Tuning a nanobody against a DUF1844 protein

The surface this nanobody covers is mostly helical, with a few loop residues alongside, and it mixes hydrophobic side chains with polar and charged ones. It belongs to a DUF1844 domain-containing protein from Chloroflexota.

Target sequence: MSEETSNGIISEDQAVELLALFVSSAQLLMHEPAHYGPLRLLTATERLSAMMLEKATEETRPFLELAIERIPQMHVQMSDVPAYKAGLEELNAAIGDCLVRRAGLEEGASQ

Starting nanobody: EVQLVESGGGLVQPGGSLRLSCAASGRTDSIFMMGWFRQAPGQEREFVALILWSSGGADYSDSAKGRFTISRDNAKNTVYLQMNSLKPEDTGVYFCAADVLSPAFKDYWGQGTQVTVSS

Structure prediction before any mutation:
């Protein structure tokens, strides 16, 4: 939108859209097989990553780009359990690296 | 809102085949995925197969793998379930489901079509 929330990485409209996605996913999962859980969570992860990308810092951008690229690929092969698990491990490692980079900047510590 | 109409059910002998169809109408531009569930008498509805609408990625329950194939025709807003090597255990009402994302997820269900596998 044209009216910028100058310090926000996503708009309130985008944040509310994501909240709606999480709440509706939780409701639907009460009636779905358990393996739908990763599908819906990764869909939310991809959506949030896309929302964040324009204003993301260099510490965060590598994870966002990975999520946007890899999550659709993982969903094409979701019946291949070993490949799907490997994708989850890759994403989990990448977000962990992202969190370490961000924590180092916040503390000012060079370790 | 999305409306779903199933067809293709019927009576078939063990080892036979059936092809189910489900046509979607209404606000179909936000379909995220479509799929099939089934319900035997006295049982809970169980997952059979799904297909992601944009990519065509598909997934199957353990009982369906190797015997059933889900496919889609985006131009007709229709999903298909090809069921081969049918067993009496496959008997039940087969429901089409569509999951729409705009911006929240919302499920729509068809009325179901009966599949009976009996000699």

All structures and binding effects here come from computation, and none has been measured. Residues are numbered sequentially along each chain, not by an antibody scheme. Each variant mutates the best design so far, initially the starting nanobody, and is compared with it. The binder's three recognition loops are called CDR1, CDR2 and CDR3.

The first variant changes alanine 58 to glycine and aspartate 59 to threonine, both in CDR2. Ala58 grazes the target's Met78 and Ser79, while Asp59 hydrogen-bonds to the target's His35 and rests against Met78. The pair may render the binder less potent at binding the target, according to the prediction. No reliable bound structure emerges, but a looser backbone or a lost hydrogen bond could be responsible.

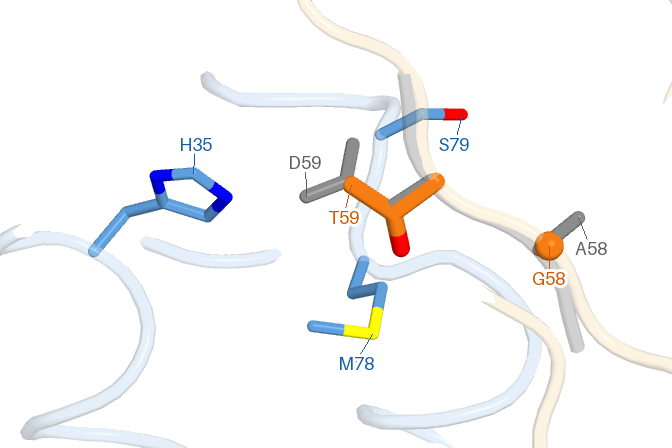
Alanine 58 to glycine and aspartate 59 to threonine, overlaid on the earlier pose, with old side chains gray, new ones orange, and target His35, Met78 and Ser79 blue. Throughout, dashed lines are the polar contacts of just the one model drawn; some don't hold up in repeat predictions, and the text doesn't count them.

The next variant pairs aspartate 59 to serine with phenylalanine 105 to isoleucine. Phe105, in CDR3, nestles among the target's Leu21, Ser25, Leu28, Arg40 and Thr43, and its backbone hydrogen-bonds to Ser24. Predicted binding suffers. The new contacts are uncertain, though a smaller, branched side chain may fill the ring's space poorly, and serine may fall short of the target's His35.

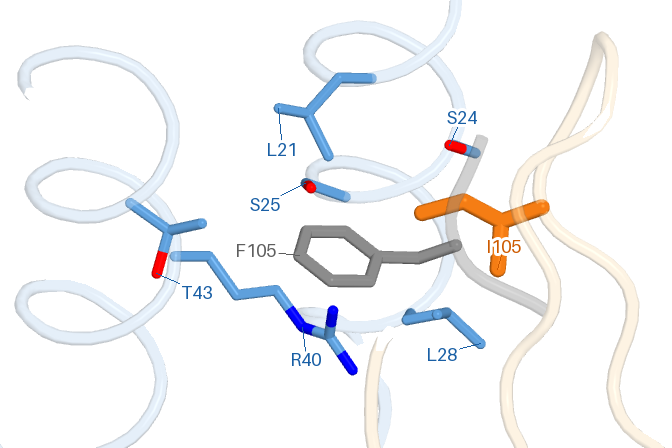
Phenylalanine 105 to isoleucine, among target Leu21, Ser25, Leu28, Arg40 and Thr43.

Alanine 58 to tyrosine and phenylalanine 105 to tyrosine alter a glancing contact and that same nestled ring. With these mutations, the modelled association seems to deteriorate, and the binder cannot be placed with confidence. Tyrosine's hydroxyl may be hard to accommodate at 105, or its bulk awkward at 58.

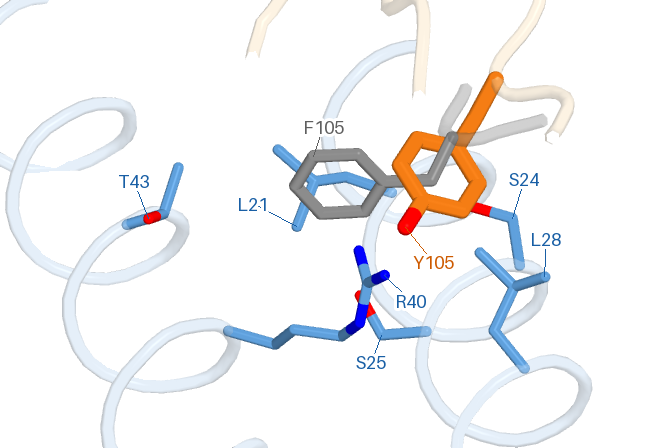
Phenylalanine 105 to tyrosine, overlaid on the earlier pose near target Leu21, Ser24, Ser25 and Leu28.

Another variant combines aspartate 99 to threonine with phenylalanine 105 to methionine. Asp99, also in CDR3, forms a salt bridge with the target's Arg40, although it lies near the like-charged Glu32. This form is predicted to grip the target far less tightly. There is no dependable structure to inspect, but both old residues touch Arg40, so that part of the interface may be undermined from both sides.

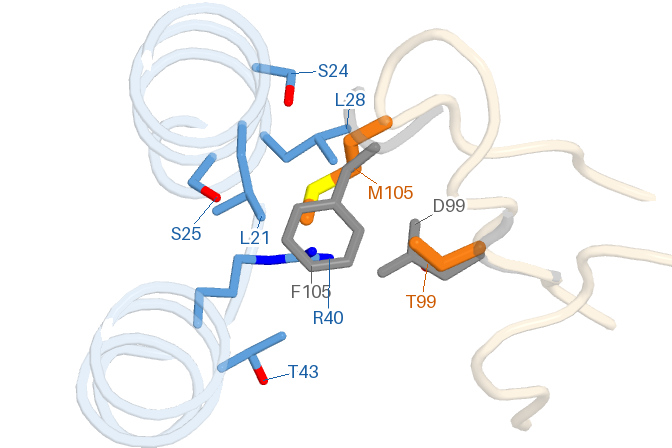
Aspartate 99 to threonine and phenylalanine 105 to methionine, overlaid on the earlier pose near target Leu21, Leu28 and Arg40.

Aspartate 99 to leucine comes with alanine 104 to isoleucine, at a spot where the alanine sits against the target's Ala20. Computed binding weakens sharply, leaving no clear docked arrangement. Leucine cannot form a salt bridge, and isoleucine may crowd a space suited to a methyl group.

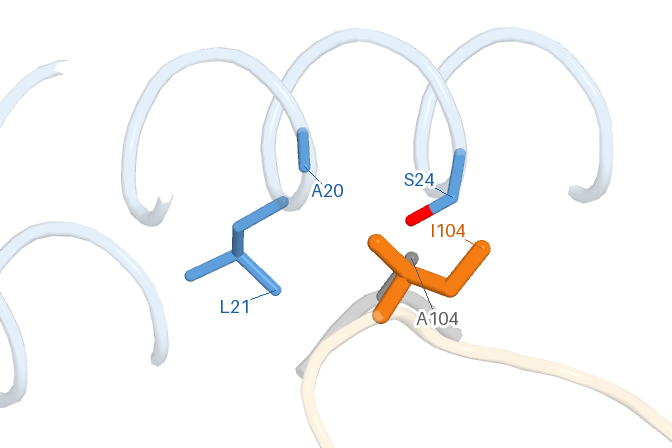
Alanine 104 to isoleucine, facing target Ala20, Leu21 and Ser24.

Next are glycine 57 to isoleucine and phenylalanine 105 to histidine. Gly57, in CDR2, only brushes the target's His75 and Val76. With both in place, binding is expected to be weaker than for the best design so far. The geometry is unresolved, but histidine's more polar ring may be a poorer partner for the target's leucines, and isoleucine may strain CDR2.

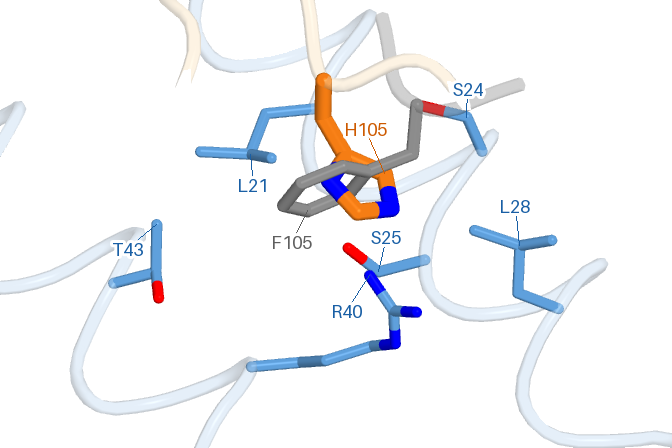
Phenylalanine 105 to histidine, among target Leu21, Ser25, Leu28 and Arg40.

Aspartate 99 to glycine and phenylalanine 105 to isoleucine both replace partners of the target's Arg40. The prediction is that they may make the binder far less potent, and it offers no trustworthy placement. The same isoleucine accompanies a smaller drop when paired with Ser59, which suggests that glycine at 99 costs more than serine at 59.

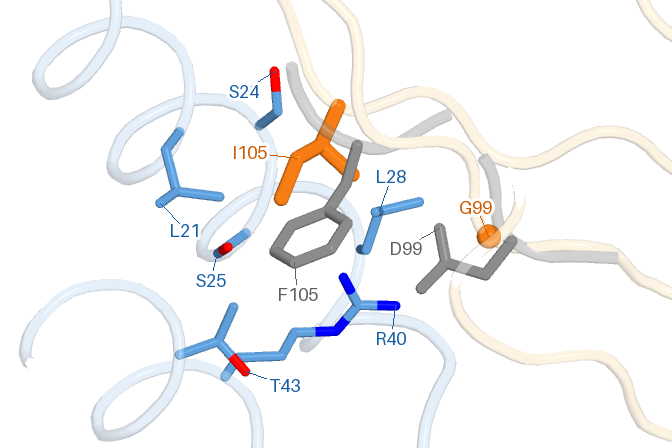
Aspartate 99 to glycine and phenylalanine 105 to isoleucine, near target Leu21, Leu28 and Arg40.

Phenylalanine 32 to histidine changes a CDR1 residue that leans on the target's Thr43, and glycine 57 to isoleucine accompanies it. For this pair, modelled binding suffers. With no firm structure, contacts cannot explain the result. Ile57 is common to this setback and an earlier one, but neither isolates it.

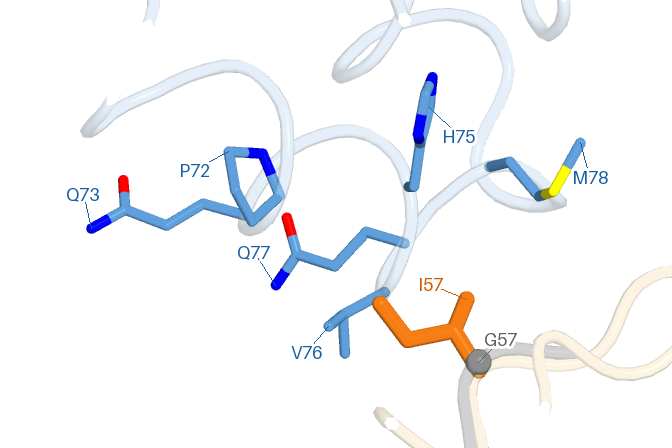
Glycine 57 to isoleucine, overlaid on the earlier pose beside target His75, Val76, Gln77 and Met78.

Within CDR2, a variant takes leucine 50 to aspartate and aspartate 59 to glutamine. Leu50 lies against the target's Tyr36, next to the His35 that Asp59 engages. The predicted association seems to improve, and both mutations are carried forward.

Asp50 keeps touching the target's Tyr36 and hydrogen-bonds to both it and His35. Gln59 lies along the target's His35, Met78 and Ser79 and bonds to the Met78 backbone, while the binder's framework residue Phe47 loses touch with Tyr36. Histidine and tyrosine rings carry polar groups that leucine cannot satisfy, so the new bonds plausibly explain the gain, though the credit belongs to the pair.

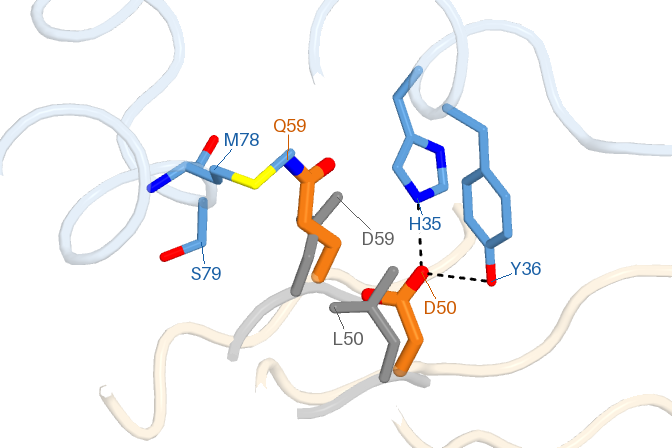
Leucine 50 to aspartate and aspartate 59 to glutamine, with target His35, Tyr36, Met78 and Ser79.

On this background, alanine 58 to proline alters a residue that just skims the target's Ser79. The proline form is computed to grip the target about as tightly, and alanine stays. Proline makes the same faint contact, so this side chain probably contributes little. Elsewhere, the binder's Asp99 is no longer close to the target's Glu32, and Phe105 loses contact with the target's Ser25.

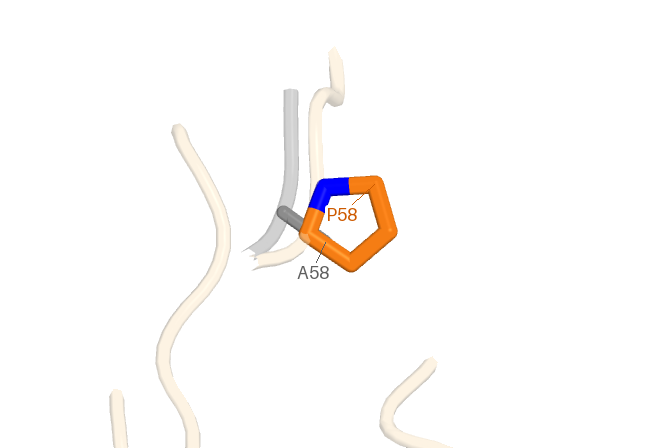
Alanine 58 to proline, with no target residue close enough to draw.

In CDR3, leucine 101 to lysine is paired with proline 103 to leucine. Leu101 touches the target's Leu21 and Arg47, and Pro103 meets its Glu17. Predicted binding weakens. Lys101 finds no lasting partner, and Leu103 only grazes Glu17 and Leu21. Lost packing is a likely cause, perhaps helped by a change in loop shape without the rigid proline.

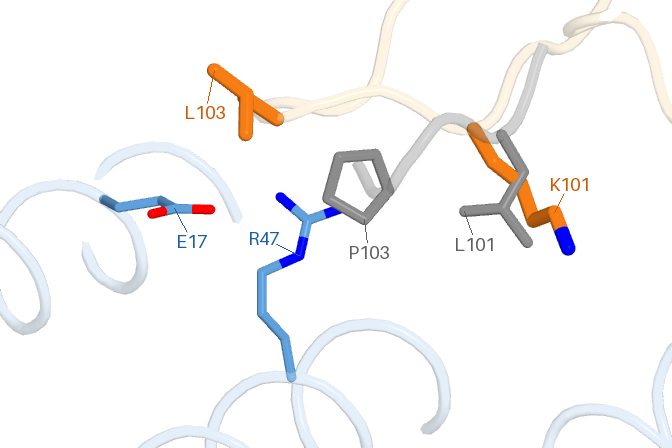
Leucine 101 to lysine and proline 103 to leucine near target Glu17 and Arg47, with the old binder overlaid on the new pose.

Serine 55 to glycine and aspartate 99 to alanine trim residues that contact the target's Val76 and Arg40, respectively. With these in place, modelled binding is weaker than for the best design so far. Both contacts become marginal, and the binder's Pro103 leaves the target's Glu17. The binder's Asp107 picks up a salt bridge to Arg40, which may cushion the loss.

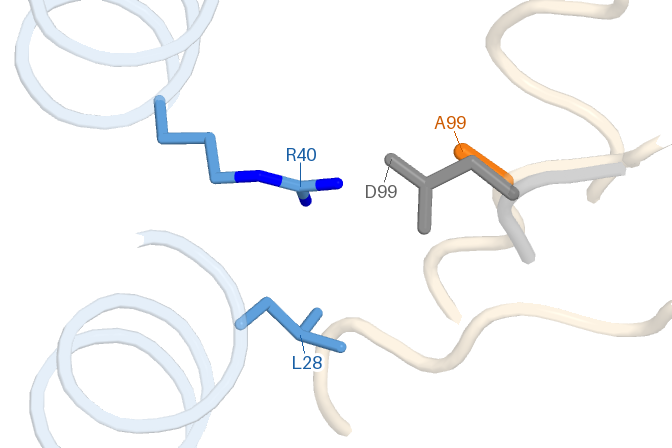
Aspartate 99 to alanine, beside target Leu28 and Arg40.

Leucine 101 to lysine returns, now with aspartate 107 to lysine. Asp107, in CDR3, rests on the target's Leu28, close to the negative charge of Glu32. These mutations may render the binder more potent, by the prediction, and both are kept.

Lys107 forms a salt bridge with the target's Glu32, although it also sits near the positive Arg40. Lys101 touches the target's Thr43, while the binder's Leu52 and Pro103 lose their contacts with the target's Leu39 and Glu17. Turning repulsion into attraction at 107 is the likeliest explanation, since Lys101 also appears in a variant that fares worse, but neither mutation is tested alone.

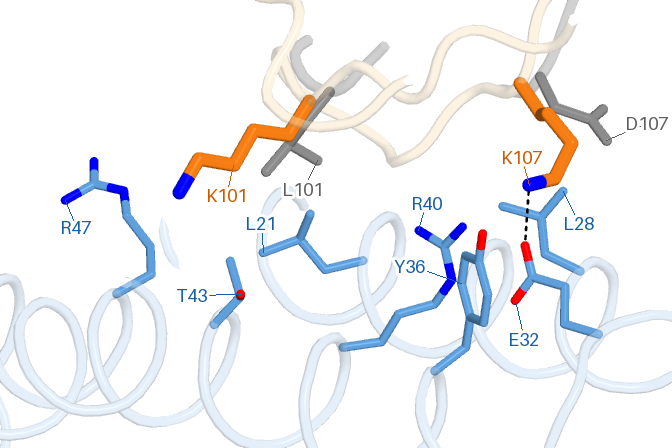
Leucine 101 to lysine and aspartate 107 to lysine, with target Leu28, Glu32, Arg40, Thr43 and Arg47.

Glycine 57 to aspartate is made by itself, at a position that now has no consistent contact with the target. Computed binding improves, and the aspartate joins the best design so far. Asp57 settles against the target's Gln77 and Ser79, hydrogen-bonding to the backbone of Met78 and Ser79 and to the Ser79 side chain. Loops often expose backbone NH groups, and a carboxylate is well suited to accepting their hydrogen bonds, which probably accounts for the gain. Over in CDR3, the backbones of Lys101 and Pro103 now bond to the target's Arg47, and Lys101 leaves the target's Thr43.

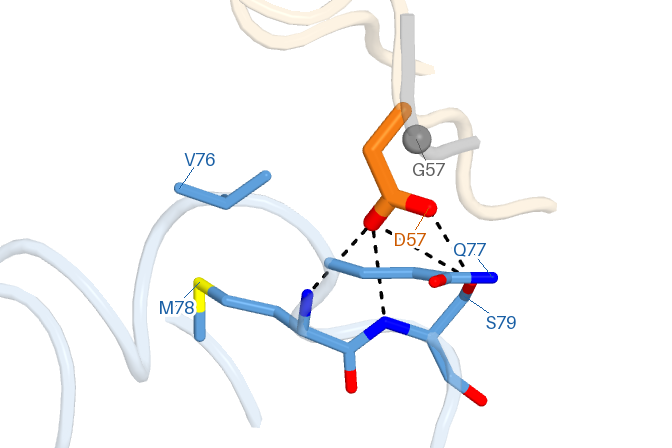
Glycine 57 to aspartate, against target Val76, Gln77, Met78 and Ser79.

Aspartate 57 to lysine changes that loop contact, while phenylalanine 105 to asparagine replaces the ring lying among the target's Leu21, Ser25, Arg40 and Thr43. The modelled association seems to deteriorate greatly. Lys57 merely brushes the target's Val76 and Ser79. Asn105 hydrogen-bonds to the target's Ser24, Ser25, Arg40 and Leu21 backbone, but the binder's Met33 and Ser55 lose their packing against the target's Leu39 and Val76. Polar groups must shed water to bond at an interface, so the new bonds may not repay the loss of the ring and the carboxylate.

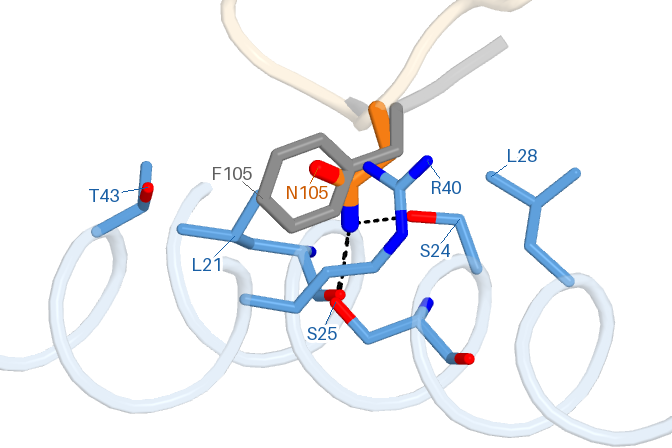
Phenylalanine 105 to asparagine, among target Leu21, Ser24, Ser25 and Arg40.

A related variant changes the same residues, taking aspartate 57 to glycine and phenylalanine 105 to asparagine. This form is predicted to grip the target much less tightly. Gly57 hardly reaches the target's Ser79, and Asn105 again bonds to its Ser24, Ser25 and Leu21 backbone. The large drop therefore does not require lysine at 57, and more likely reflects what both variants remove.

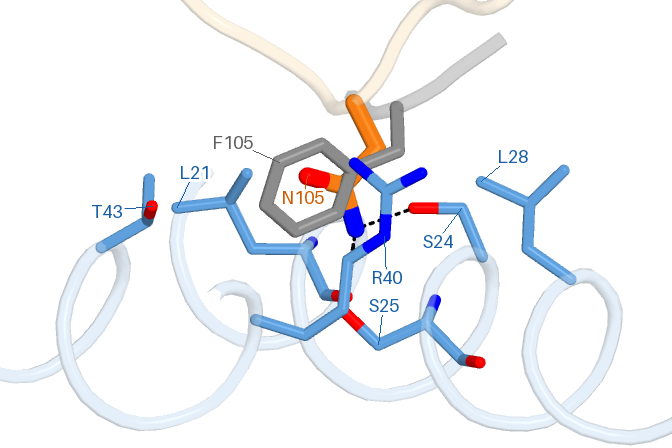
Phenylalanine 105 to asparagine, with target Leu21, Ser24, Ser25 and Leu28.

Aspartate 99 to glycine and phenylalanine 105 to tyrosine revisit the salt bridge and the ring beside the target's Arg40. With these mutations, predicted binding weakens sharply, and no convincing complex appears. A missing charge, a more flexible CDR3 and a poorly accommodated hydroxyl could all contribute.

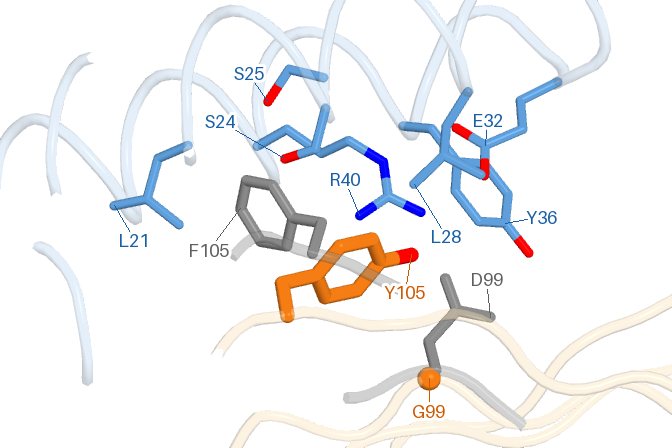
Aspartate 99 to glycine and phenylalanine 105 to tyrosine, overlaid on the earlier pose near target Leu28, Glu32, Tyr36 and Arg40.

The best design overall carries leucine 50 to aspartate, glycine 57 to aspartate, aspartate 59 to glutamine, leucine 101 to lysine and aspartate 107 to lysine. It is predicted to bind far better than the starting nanobody, and its interface is modelled with confidence.

Final sequence: EVQLVESGGGLVQPGGSLRLSCAASGRTDSIFMMGWFRQAPGQEREFVADILWSSGDAQYSDSAKGRFTISRDNAKNTVYLQMNSLKPEDTGVYFCAADVKSPAFKKYWGQGTQVTVSS

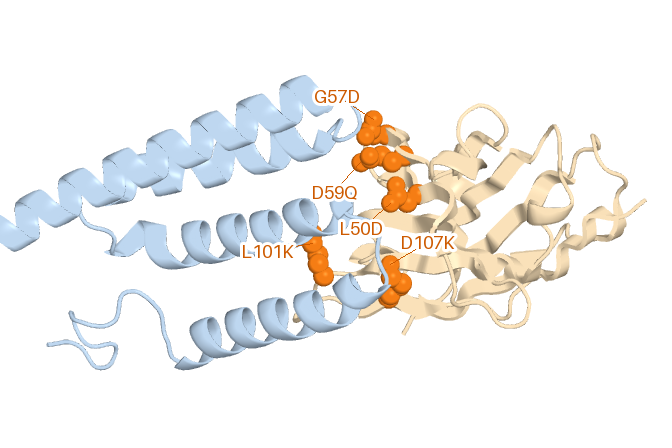
The whole final complex, with the target pale blue, the binder pale orange, and side chains that differ from the start as orange spheres.

Against this target, the predictions favor a CDR3 with phenylalanine at 105, lying among the target's Leu21, Ser25, Arg40 and Thr43, and with charges that complement the surface: aspartate at 99 for the target's Arg40, and lysine at 107 for its Glu32. Every variant that replaces Phe105 or Asp99 fares worse, although each also carries a second mutation. In CDR2, the predictions favor hydrogen-bonding side chains. Aspartate at 57, facing the target's loop from Gln77 to Ser79, has the clearest support. Aspartate at 50 and glutamine at 59 are favored as a pair around the target's His35 and Tyr36.

Binder position 58 accepts alanine or proline, and 101 can hold lysine, which ends up contacting the target through its backbone. On the evidence of paired mutations, it looks safer to keep the binder's Phe32, Ser55, Pro103 and small Ala104. Above all, the predictions argue against removing the acid at 99, giving up the one at 57, or trading the phenyl ring at 105 for an aliphatic or more polar side chain, even one that makes extra hydrogen bonds.